The target is an alpha/beta family hydrolase from Janibacter hoylei, shown here as a sequence that may be one domain of the protein.

Target sequence: MGAARGLGCRAGSRWRWGAAGVLALSFPLIPPGKGEEASRIHELVPPVEAGLPVQVVQGARDAFGSPAKVLSRLRRELGDRADEVLAEQVRVDEAPGTHSFTDGDAVAAAVVDFWAPGP

Starting nanobody, with residues counted sequentially along each chain as shown: QVKLEESGGGSVQTGGSLRLTCAASGRTFRLYDMGWFRQAPGKEREFVSGIRRSGGPLGYADSVKGRFTISRDNAKNTVDLQMNSLKPEDTAIYYCAATRINIISGTEELFEYWGQGTQVTVSS

Structure prediction before any mutation:
């Protein structure tokens, strides 16, 4: 599953969703075989700057970018703001699989956990 | 971002107990999933146990289930590993690790920050 649709899901090079937020499933951070110049991490910045909640769910073995790689690049992109943003607004979640998830129930559980009203 | 320091290692006889403590520095400790890994001589480092930022256990390696208990104290910024009924095969360097990723497994690659390790030696 590539970029997925949801609460303000991003497709292509522009954010077109309004008030709800961004859910990115299998975010295509860096295409296999490319280097950092092809990184798309900057595409997550506008919704963060707009104060929108952002969830990224990555397959543990995703060749476009593991969960750890996505987190690392997001921290670098946000700089000094990273701790605050990751505390309140943005979350990176791991799910089983590659760029194609192998456990849809695990993905659904992660999505519900982030977007559902908390206790 | 976070600095980890393990303590509580040492030597014990088979059947003994040890308690490892990982002290974390940083105001954002509550936002990290935490884990313990170990590396025996000549072996690859392996997941031992983890604990989610919510306080629930992430899991235990089969070889330690029922003998080891992980816990965390967000007020003290610590994660403990209580190790009971120790066996010679538990001999290893034990590492504390932390990640901001909300993980579902003890996959070593997902942990961002690591302590220096503490030696645990279990004699016959």
């Amino acid at each position: 599953m590539g970029a997925a649709r949801g609460l303000g899901c991003r497709a292509g090079s522009r954010w077109r969703w309004g008030a709800a937020g961004v859910l990115a499933l299998s975010f295509p951070l860096i295409p296999p075989g490319k280097g950092e110049e092809a990184s798309r991490i900057h595409e997550l910045v506008p919704p963060v700057e707009a104060g929108l909640p952002v969830q990224v769910v990555q397959g543990a073995r995703d060749a476009f970018g593991s969960p750890a790689k996505v987190l690392s690049r997001l921290r670098r992109e946000l700089g000094d703001r990273a701790d605050e943003v990751l505390a309140e607004q943005v979350r990176v979640d791991e799910a089983p699989g590659t760029h194609s998830f192998t456990d849809g129930d695990a993905v659904a559980a992660a999505v519900v956990d982030f977007w559902a009203p908390g206790p | 971002q976070v600095k980890l320091e393990e303590s509580g290692g040492g030597s014990v006889q088979t059947g003994g107990s040890l308690r490892l403590t990982c002290a974390a520095s940083g105001r954002t400790f509550r936002l990290y999933d935490m884990g313990w890994f170990r590396q025996a001589p000549g072996k690859e480092r392996e997941f031992v146990s983890g604990i989610r930022r919510s306080g629930g256990p992430l899991g235990y390696a089969d070889s330690v289930k029922g003998r080891f208990t992980i816990s965390r104290d967000n007020a003290k910024n610590t994660v403990d590993l209580q190790m009971n009924s120790l066996k010679p095969e538990d001999t290893a360097i034990y590492y504390c690790a932390a990640t901001r990723i909300n993980i579902i497994s003890g996959t070593e690659e997902l942990f961002e920050y690591w302590g220096q390790g503490t030696q645990v030696t279990v004699s016959s």

Structures and outcomes alike are computed, not measured: the effect of each sequence change is inferred from how a structure prediction model rates the interface.

The modeled complex suggests that Asn102Glu, versus the starting design, which is the current lead, greatly loosens binding to the target. Asn102 lies in CDR3, where it packs on the target's Arg91 and Asp93, hydrogen-bonds to Asp93, and pairs backbone to backbone with Val92 and Glu94. The model does not place Glu102 reliably, so its contacts cannot be read. The new negative charge would sit near both a positive and a negative target residue, so charge alone gives no clear reason for the loss. Asn102 stays.

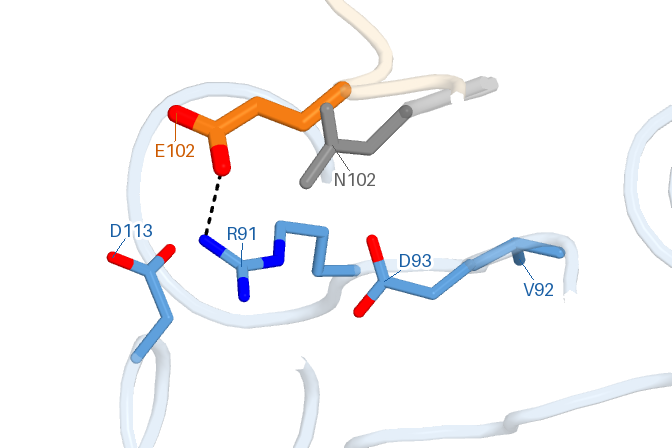
Close-up of Asn102Glu, with the old side chain in gray, the new one in orange and the target's Arg91, Val92, Asp93 and Asp113 in blue. In every panel, a dashed line is a polar contact in that particular model; the text follows the consensus of the predictions, so the two can differ.

If a candidate carrying the paired CDR3 mutations Arg100Tyr and Ile101Trp is tested, it should come out far behind the current lead. In the lead, Arg100 forms a salt bridge with the target's Asp83 and packs on Leu86, although it also sits close to the like-charged Arg75. Ile101 packs among Pro67, Ala68, Leu71 and Val92. Neither replacement is placed with confidence. Trp is much larger than Ile and may not fit the same space, but the two mutations are not separated here. The lead is unchanged.

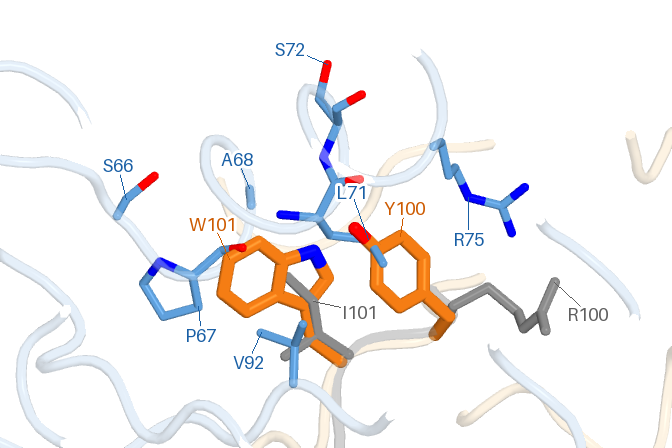
Close-up of Arg100Tyr and Ile101Trp, laid onto the earlier design's pose, with target residues including Pro67, Ala68, Leu71, Arg75 and Val92.

Thr28Tyr in CDR1 together with Ile104Arg in CDR3 likely favors complex formation, and the pair is carried forward. Thr28 has no steady contact with the target, whereas Tyr28 packs on Asp83 and Ala87. Position 104 keeps its backbone hydrogen bond to Glu94; Arg104 gives up Ile's packing on Ala95 and Pro96, but packs on Ala106 and hydrogen-bonds to that residue's backbone through its side chain. Elsewhere, Arg100 loses its salt bridge with Asp83 and Ile101 loses its packing on Val92. The broad aromatic ring of Tyr28 may supply useful new contact, but the gain belongs to the pair.

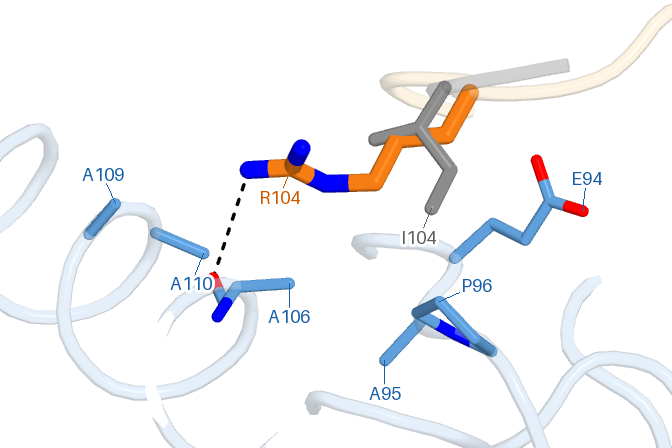
Close-up of Ile104Arg, with the target's Glu94, Ala95, Pro96, Ala106, Ala109 and Ala110.

The modeled complex suggests that Arg53Ser in CDR2 with Asn102Arg in CDR3, versus the current lead, greatly loosens binding to the target. Arg53 makes no steady contact beforehand, while Asn102 still holds its place against Arg91, Asp93 and the backbone of Val92 and Glu94. Neither new residue has a dependable position in the model, so the contacts do not explain the loss, and this candidate alone cannot say which mutation is responsible. Both are dropped.

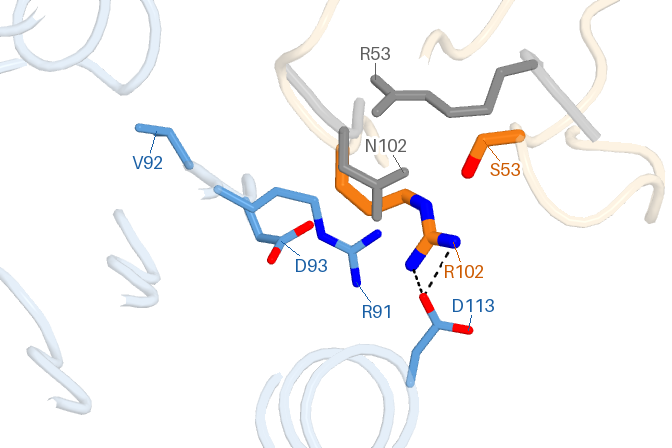
Close-up of Asn102Arg and Arg53Ser, with the target's Arg91, Val92, Asp93 and Asp113.

If Asn102Arg is tested on its own, it should come out far behind the current lead. Arg53 is untouched in this candidate, so the change at position 102 is enough by itself to produce a large predicted loss. The pose of Arg102 is again too uncertain to interpret. One possible reason is an excess of positive charge: Arg102 would join the binder's own Arg100 on a surface that already presents the target's Arg91 and Arg75. Asn102 is retained.

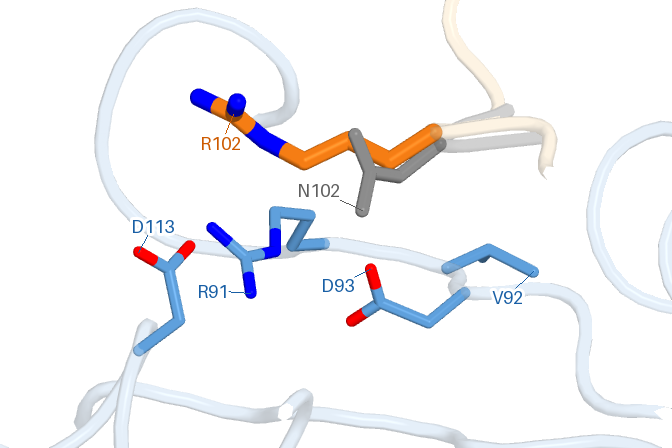
Close-up of Asn102Arg as a single mutation, with the target's Arg91, Val92, Asp93 and Asp113.

Arg100Met likely favors complex formation, and it joins the lead. By this stage Arg100 has no salt bridge with Asp83; it packs on Leu86 and lies close to the target's Arg75, which carries the same charge. Met100 keeps the contact with Leu86. The likely reason is that an uncharged, greasy side chain suits Leu86 while removing the repulsion from Arg75. Because this is a single mutation, the predicted gain can be assigned to position 100.

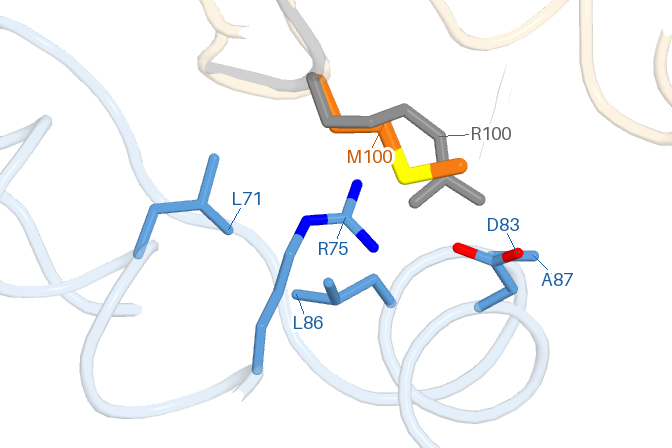
Close-up of Arg100Met, with the target's Leu71, Arg75, Asp83, Leu86 and Ala87.

The modeled complex suggests that Tyr32Lys in CDR1 with Leu110Lys in CDR3, versus the current lead, greatly loosens binding to the target. Tyr32 makes only marginal contact with Arg75 and Asp83, while Leu110 packs on Pro67 and Glu94. Neither Lys is positioned with confidence. Replacing greasy Leu110 with a charged residue probably sacrifices its packing on Pro67, but Lys32 would also bring positive charge near Arg75, and the two effects cannot be told apart. The lead keeps Tyr32 and Leu110.

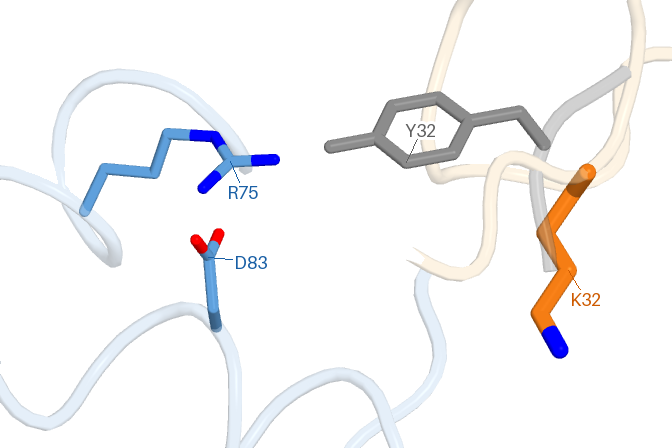
Close-up of Tyr32Lys, laid onto the earlier design's pose, with the target's Arg75 and Asp83.

If Ser105Val is tested, it should come out behind the current lead. Ser105, in CDR3, holds Glu94 twice, through a backbone hydrogen bond and through its side chain. Val105 has only a marginal contact with Glu94, and neighboring Arg104 also loses its packing on that residue. Val's side chain cannot form hydrogen bonds, which plausibly accounts for part of the loss. Ser105 remains in the lead.

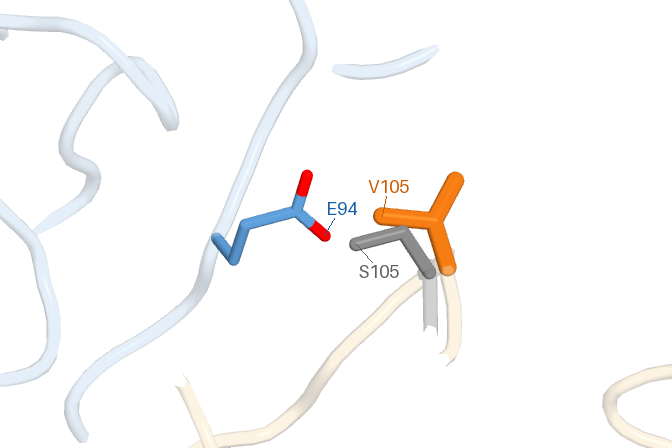
Close-up of Ser105Val, with the target's Glu94.

Met100Leu combined with Asn102Arg, both in CDR3, likely disfavors complex formation relative to the current lead. Leu100 packs on Leu86 just as Met100 does. Arg102 is now clearly placed: it keeps the backbone pairing with Val92 and Glu94, packs on Asp93 and forms a salt bridge with Asp113, but it sits close to the like-charged Arg91. With one contact preserved and the other position both gaining and losing, the contacts do not settle why the pair falls behind. Neither mutation is kept.

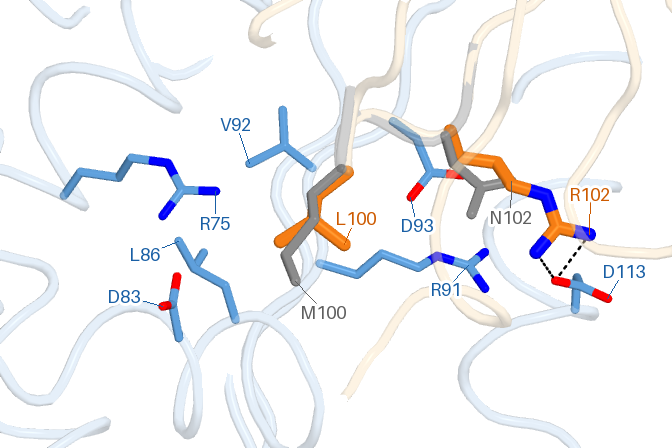
Close-up of Asn102Arg and Met100Leu, with target residues including Leu86, Arg91, Asp93 and Asp113.

The modeled complex suggests that Asn102His with Arg104Ile, versus the current lead, loosens binding to the target. On paper the contacts look fuller. His102 retains Asn's packing and backbone pairing and adds a hydrogen bond to Arg91, while Ile104 keeps the backbone hydrogen bond to Glu94, still packs on Glu94 and Ala106, and also reaches Ala95 and Pro96. Nothing in this list explains the predicted loss, a reminder that more contacts need not mean a better interface. Asn102 and Arg104 stay.

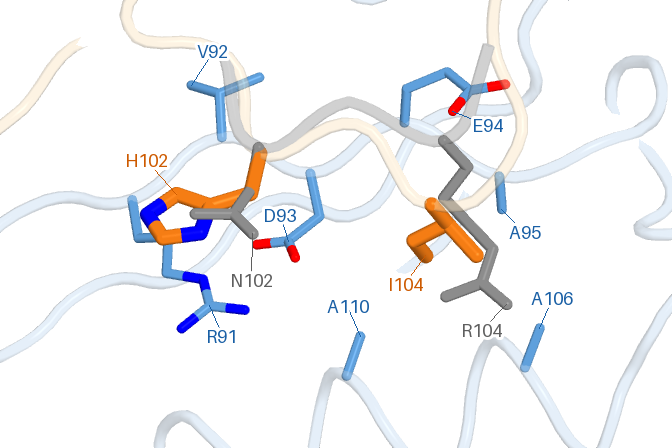
Close-up of Asn102His and Arg104Ile, with target residues including Arg91, Asp93, Glu94, Ala95 and Ala106.

If Arg104Ile is tested together with Glu112Tyr, also in CDR3, the candidate should come out far behind the current lead. Ile104 again keeps its backbone hydrogen bond to Glu94 and packs on Ala95 and Pro96, this time without Ala106. Glu112 begins with packing on Leu71 and a salt bridge with Arg75; Tyr112 instead packs on Arg75 and hydrogen-bonds to it, as does the binder's neighboring Tyr113. Those hydrogen bonds may not make up for losing the negative charge opposite Arg75, though the pairing leaves this unproven. Both mutations are dropped.

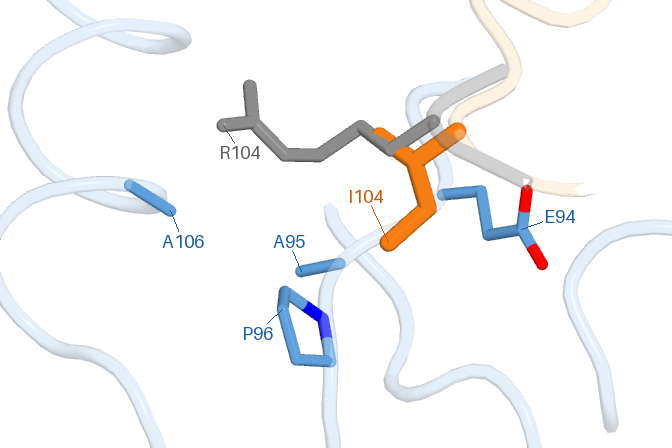
Close-up of Arg104Ile, with the target's Glu94, Ala95, Pro96 and Ala106.

Asn102Arg alone, now in the presence of Met100, likely leaves complex formation unaffected, and the lead keeps Asn102. Arg102 preserves the packing on Arg91 and Asp93 and the backbone pairing, and adds a salt bridge with Asp113 while sitting close to like-charged Arg91. The same mutation was predicted to be very costly when residue 100 was Arg, the only difference between the two backgrounds. Less crowding of positive charge may be why it is tolerated here. The result also casts suspicion on Leu100 in the earlier pair with Arg102, though Leu100 was never examined alone.

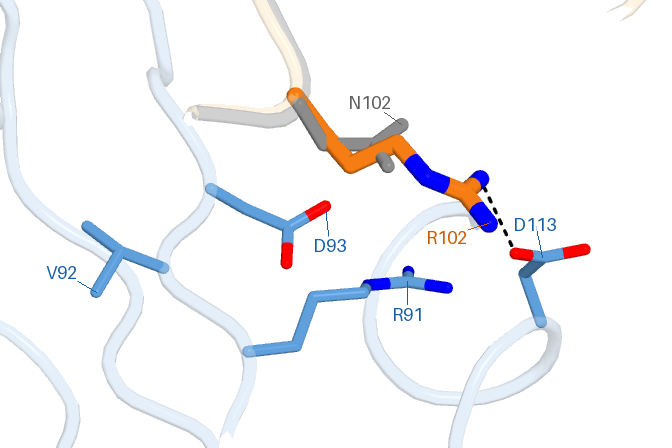
Close-up of Asn102Arg in the Met100 background, with the target's Arg91, Val92, Asp93 and Asp113.

The modeled complex suggests that Arg104Asn, versus the current lead, does not noticeably change binding to the target. Asn104 keeps the backbone hydrogen bond to Glu94 and adds one from its side chain to Glu94's backbone, but the packing on Glu94 and Ala106 is gone. One polar contact may simply stand in for the lost packing. Without a predicted advantage, Asn is not adopted.

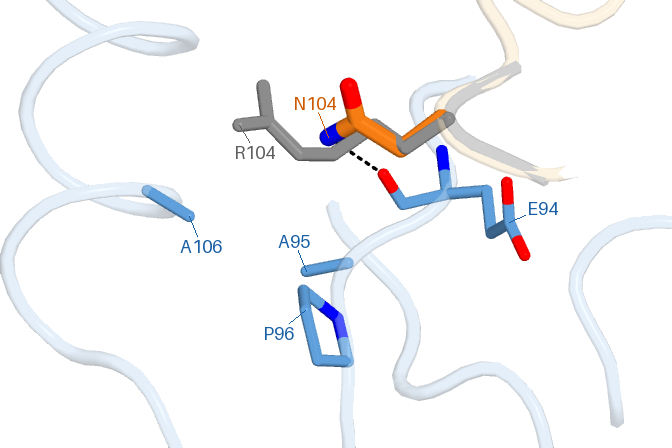
Close-up of Arg104Asn, with the target's Glu94, Ala95, Pro96 and Ala106.

If Ile103Leu is tested, it should come out about level with the current lead. Residue 103 is in the middle of CDR3, yet its side chain only grazes the target's Glu94, and Leu does the same. Ile and Leu are similar in size and equally greasy, so a small effect is unsurprising at a position with so little contact. Ile103 is kept.

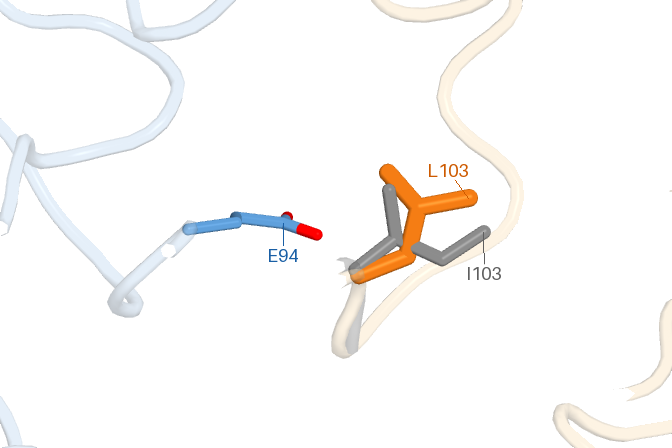
Close-up of Ile103Leu, with the target's Glu94.

Leu31Ser, in CDR1, likely favors complex formation, and Ser31 enters the lead. Both residues pack on the target's Ala87, so the contact itself does not account for the gain. A plausible reason is that a large greasy side chain has little to cover here beyond one small Ala, and a small polar residue fits the spot at less cost. As a single mutation, it carries the predicted improvement by itself.

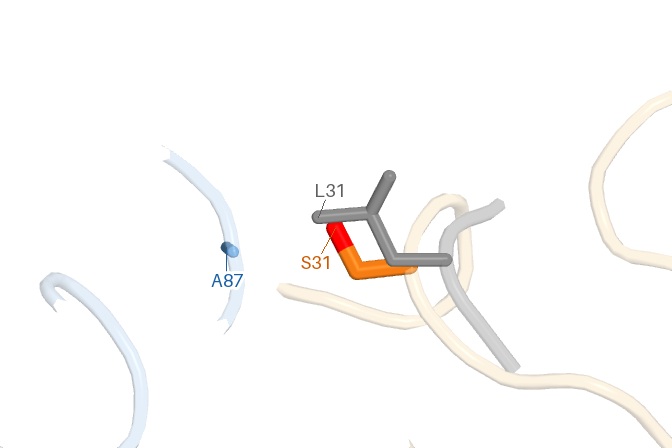
Close-up of Leu31Ser, with the target's Ala87.

The modeled complex suggests that Asn102Glu, versus the current lead, leaves binding to the target about the same. Unlike in the starting design, Glu102 is now placed clearly: it keeps the packing and backbone pairing and forms a salt bridge with Arg91, but lies close to like-charged Asp93. Attraction and repulsion may roughly cancel. The earlier large loss came in a background that differed at positions 28, 31, 100 and 104, so no single one of them can be named as the reason for the tolerance. Asn102 stays.

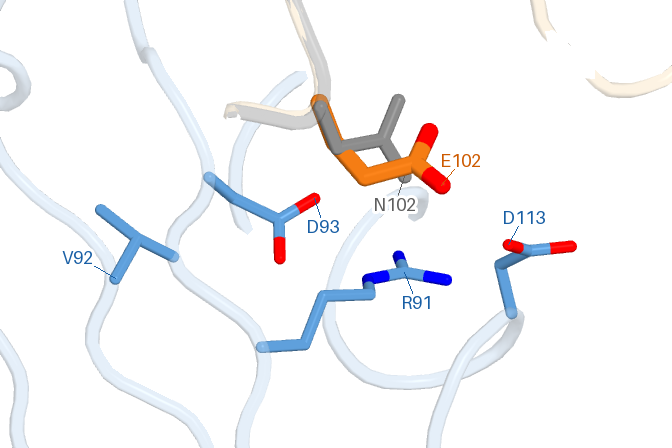
Close-up of Asn102Glu in the later background, with the target's Arg91, Val92, Asp93 and Asp113.

The overall best design is therefore the starting nanobody with Thr28Tyr, Leu31Ser, Arg100Met and Ile104Arg, and it is predicted to be far better than the start.

Final design: QVKLEESGGGSVQTGGSLRLTCAASGRYFRSYDMGWFRQAPGKEREFVSGIRRSGGPLGYADSVKGRFTISRDNAKNTVDLQMNSLKPEDTAIYYCAATMINIRSGTEELFEYWGQGTQVTVSS

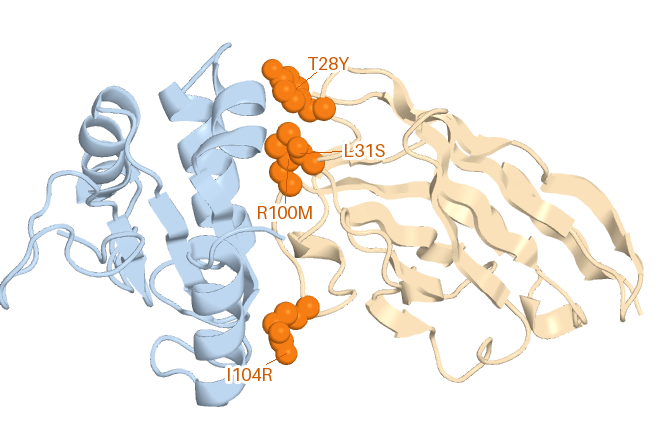
The whole final complex, with the target in pale blue, the binder in pale orange and the side chains that differ from the start shown as orange spheres.

For this target, the predictions favor a binder that works mainly through CDR3, with CDR1 in support. Residues 102, 104 and 105 line up along the target's strand from Arg91 to Ala95. Position 102 is held by its backbone pairing with Val92 and Glu94. Asn is the safe choice there: Arg and Glu range from very costly to neutral depending on the background, and neither ever moves ahead. Ser105 is favored for its hydrogen bonds to Glu94, which Val cannot replace. At 104, Arg and Asn appear equivalent, while Ile occurs in two losing pairs and cannot be blamed with certainty.

Beside the strand, the target offers a greasy patch. Met100 against Leu86 is favored over Arg, whose charge sits near Arg75. Ile101 and Leu110 cover Pro67 and its neighbors, and the predictions give reason to be wary of a bulky Trp at 101 or a Lys at 110, though both were seen only in combination. Glu112 faces Arg75 with the opposite charge and looks worth keeping, with the same reservation.

In CDR1, small, polar Ser31 is favored over Leu next to Ala87, and aromatic Tyr28 probably helps by packing near Asp83 and Ala87, although it arrived together with Arg104. The main things to avoid are extra positive charge near Arg75 and Arg91, and changes to several contacting residues at once, which hide the cause of any loss.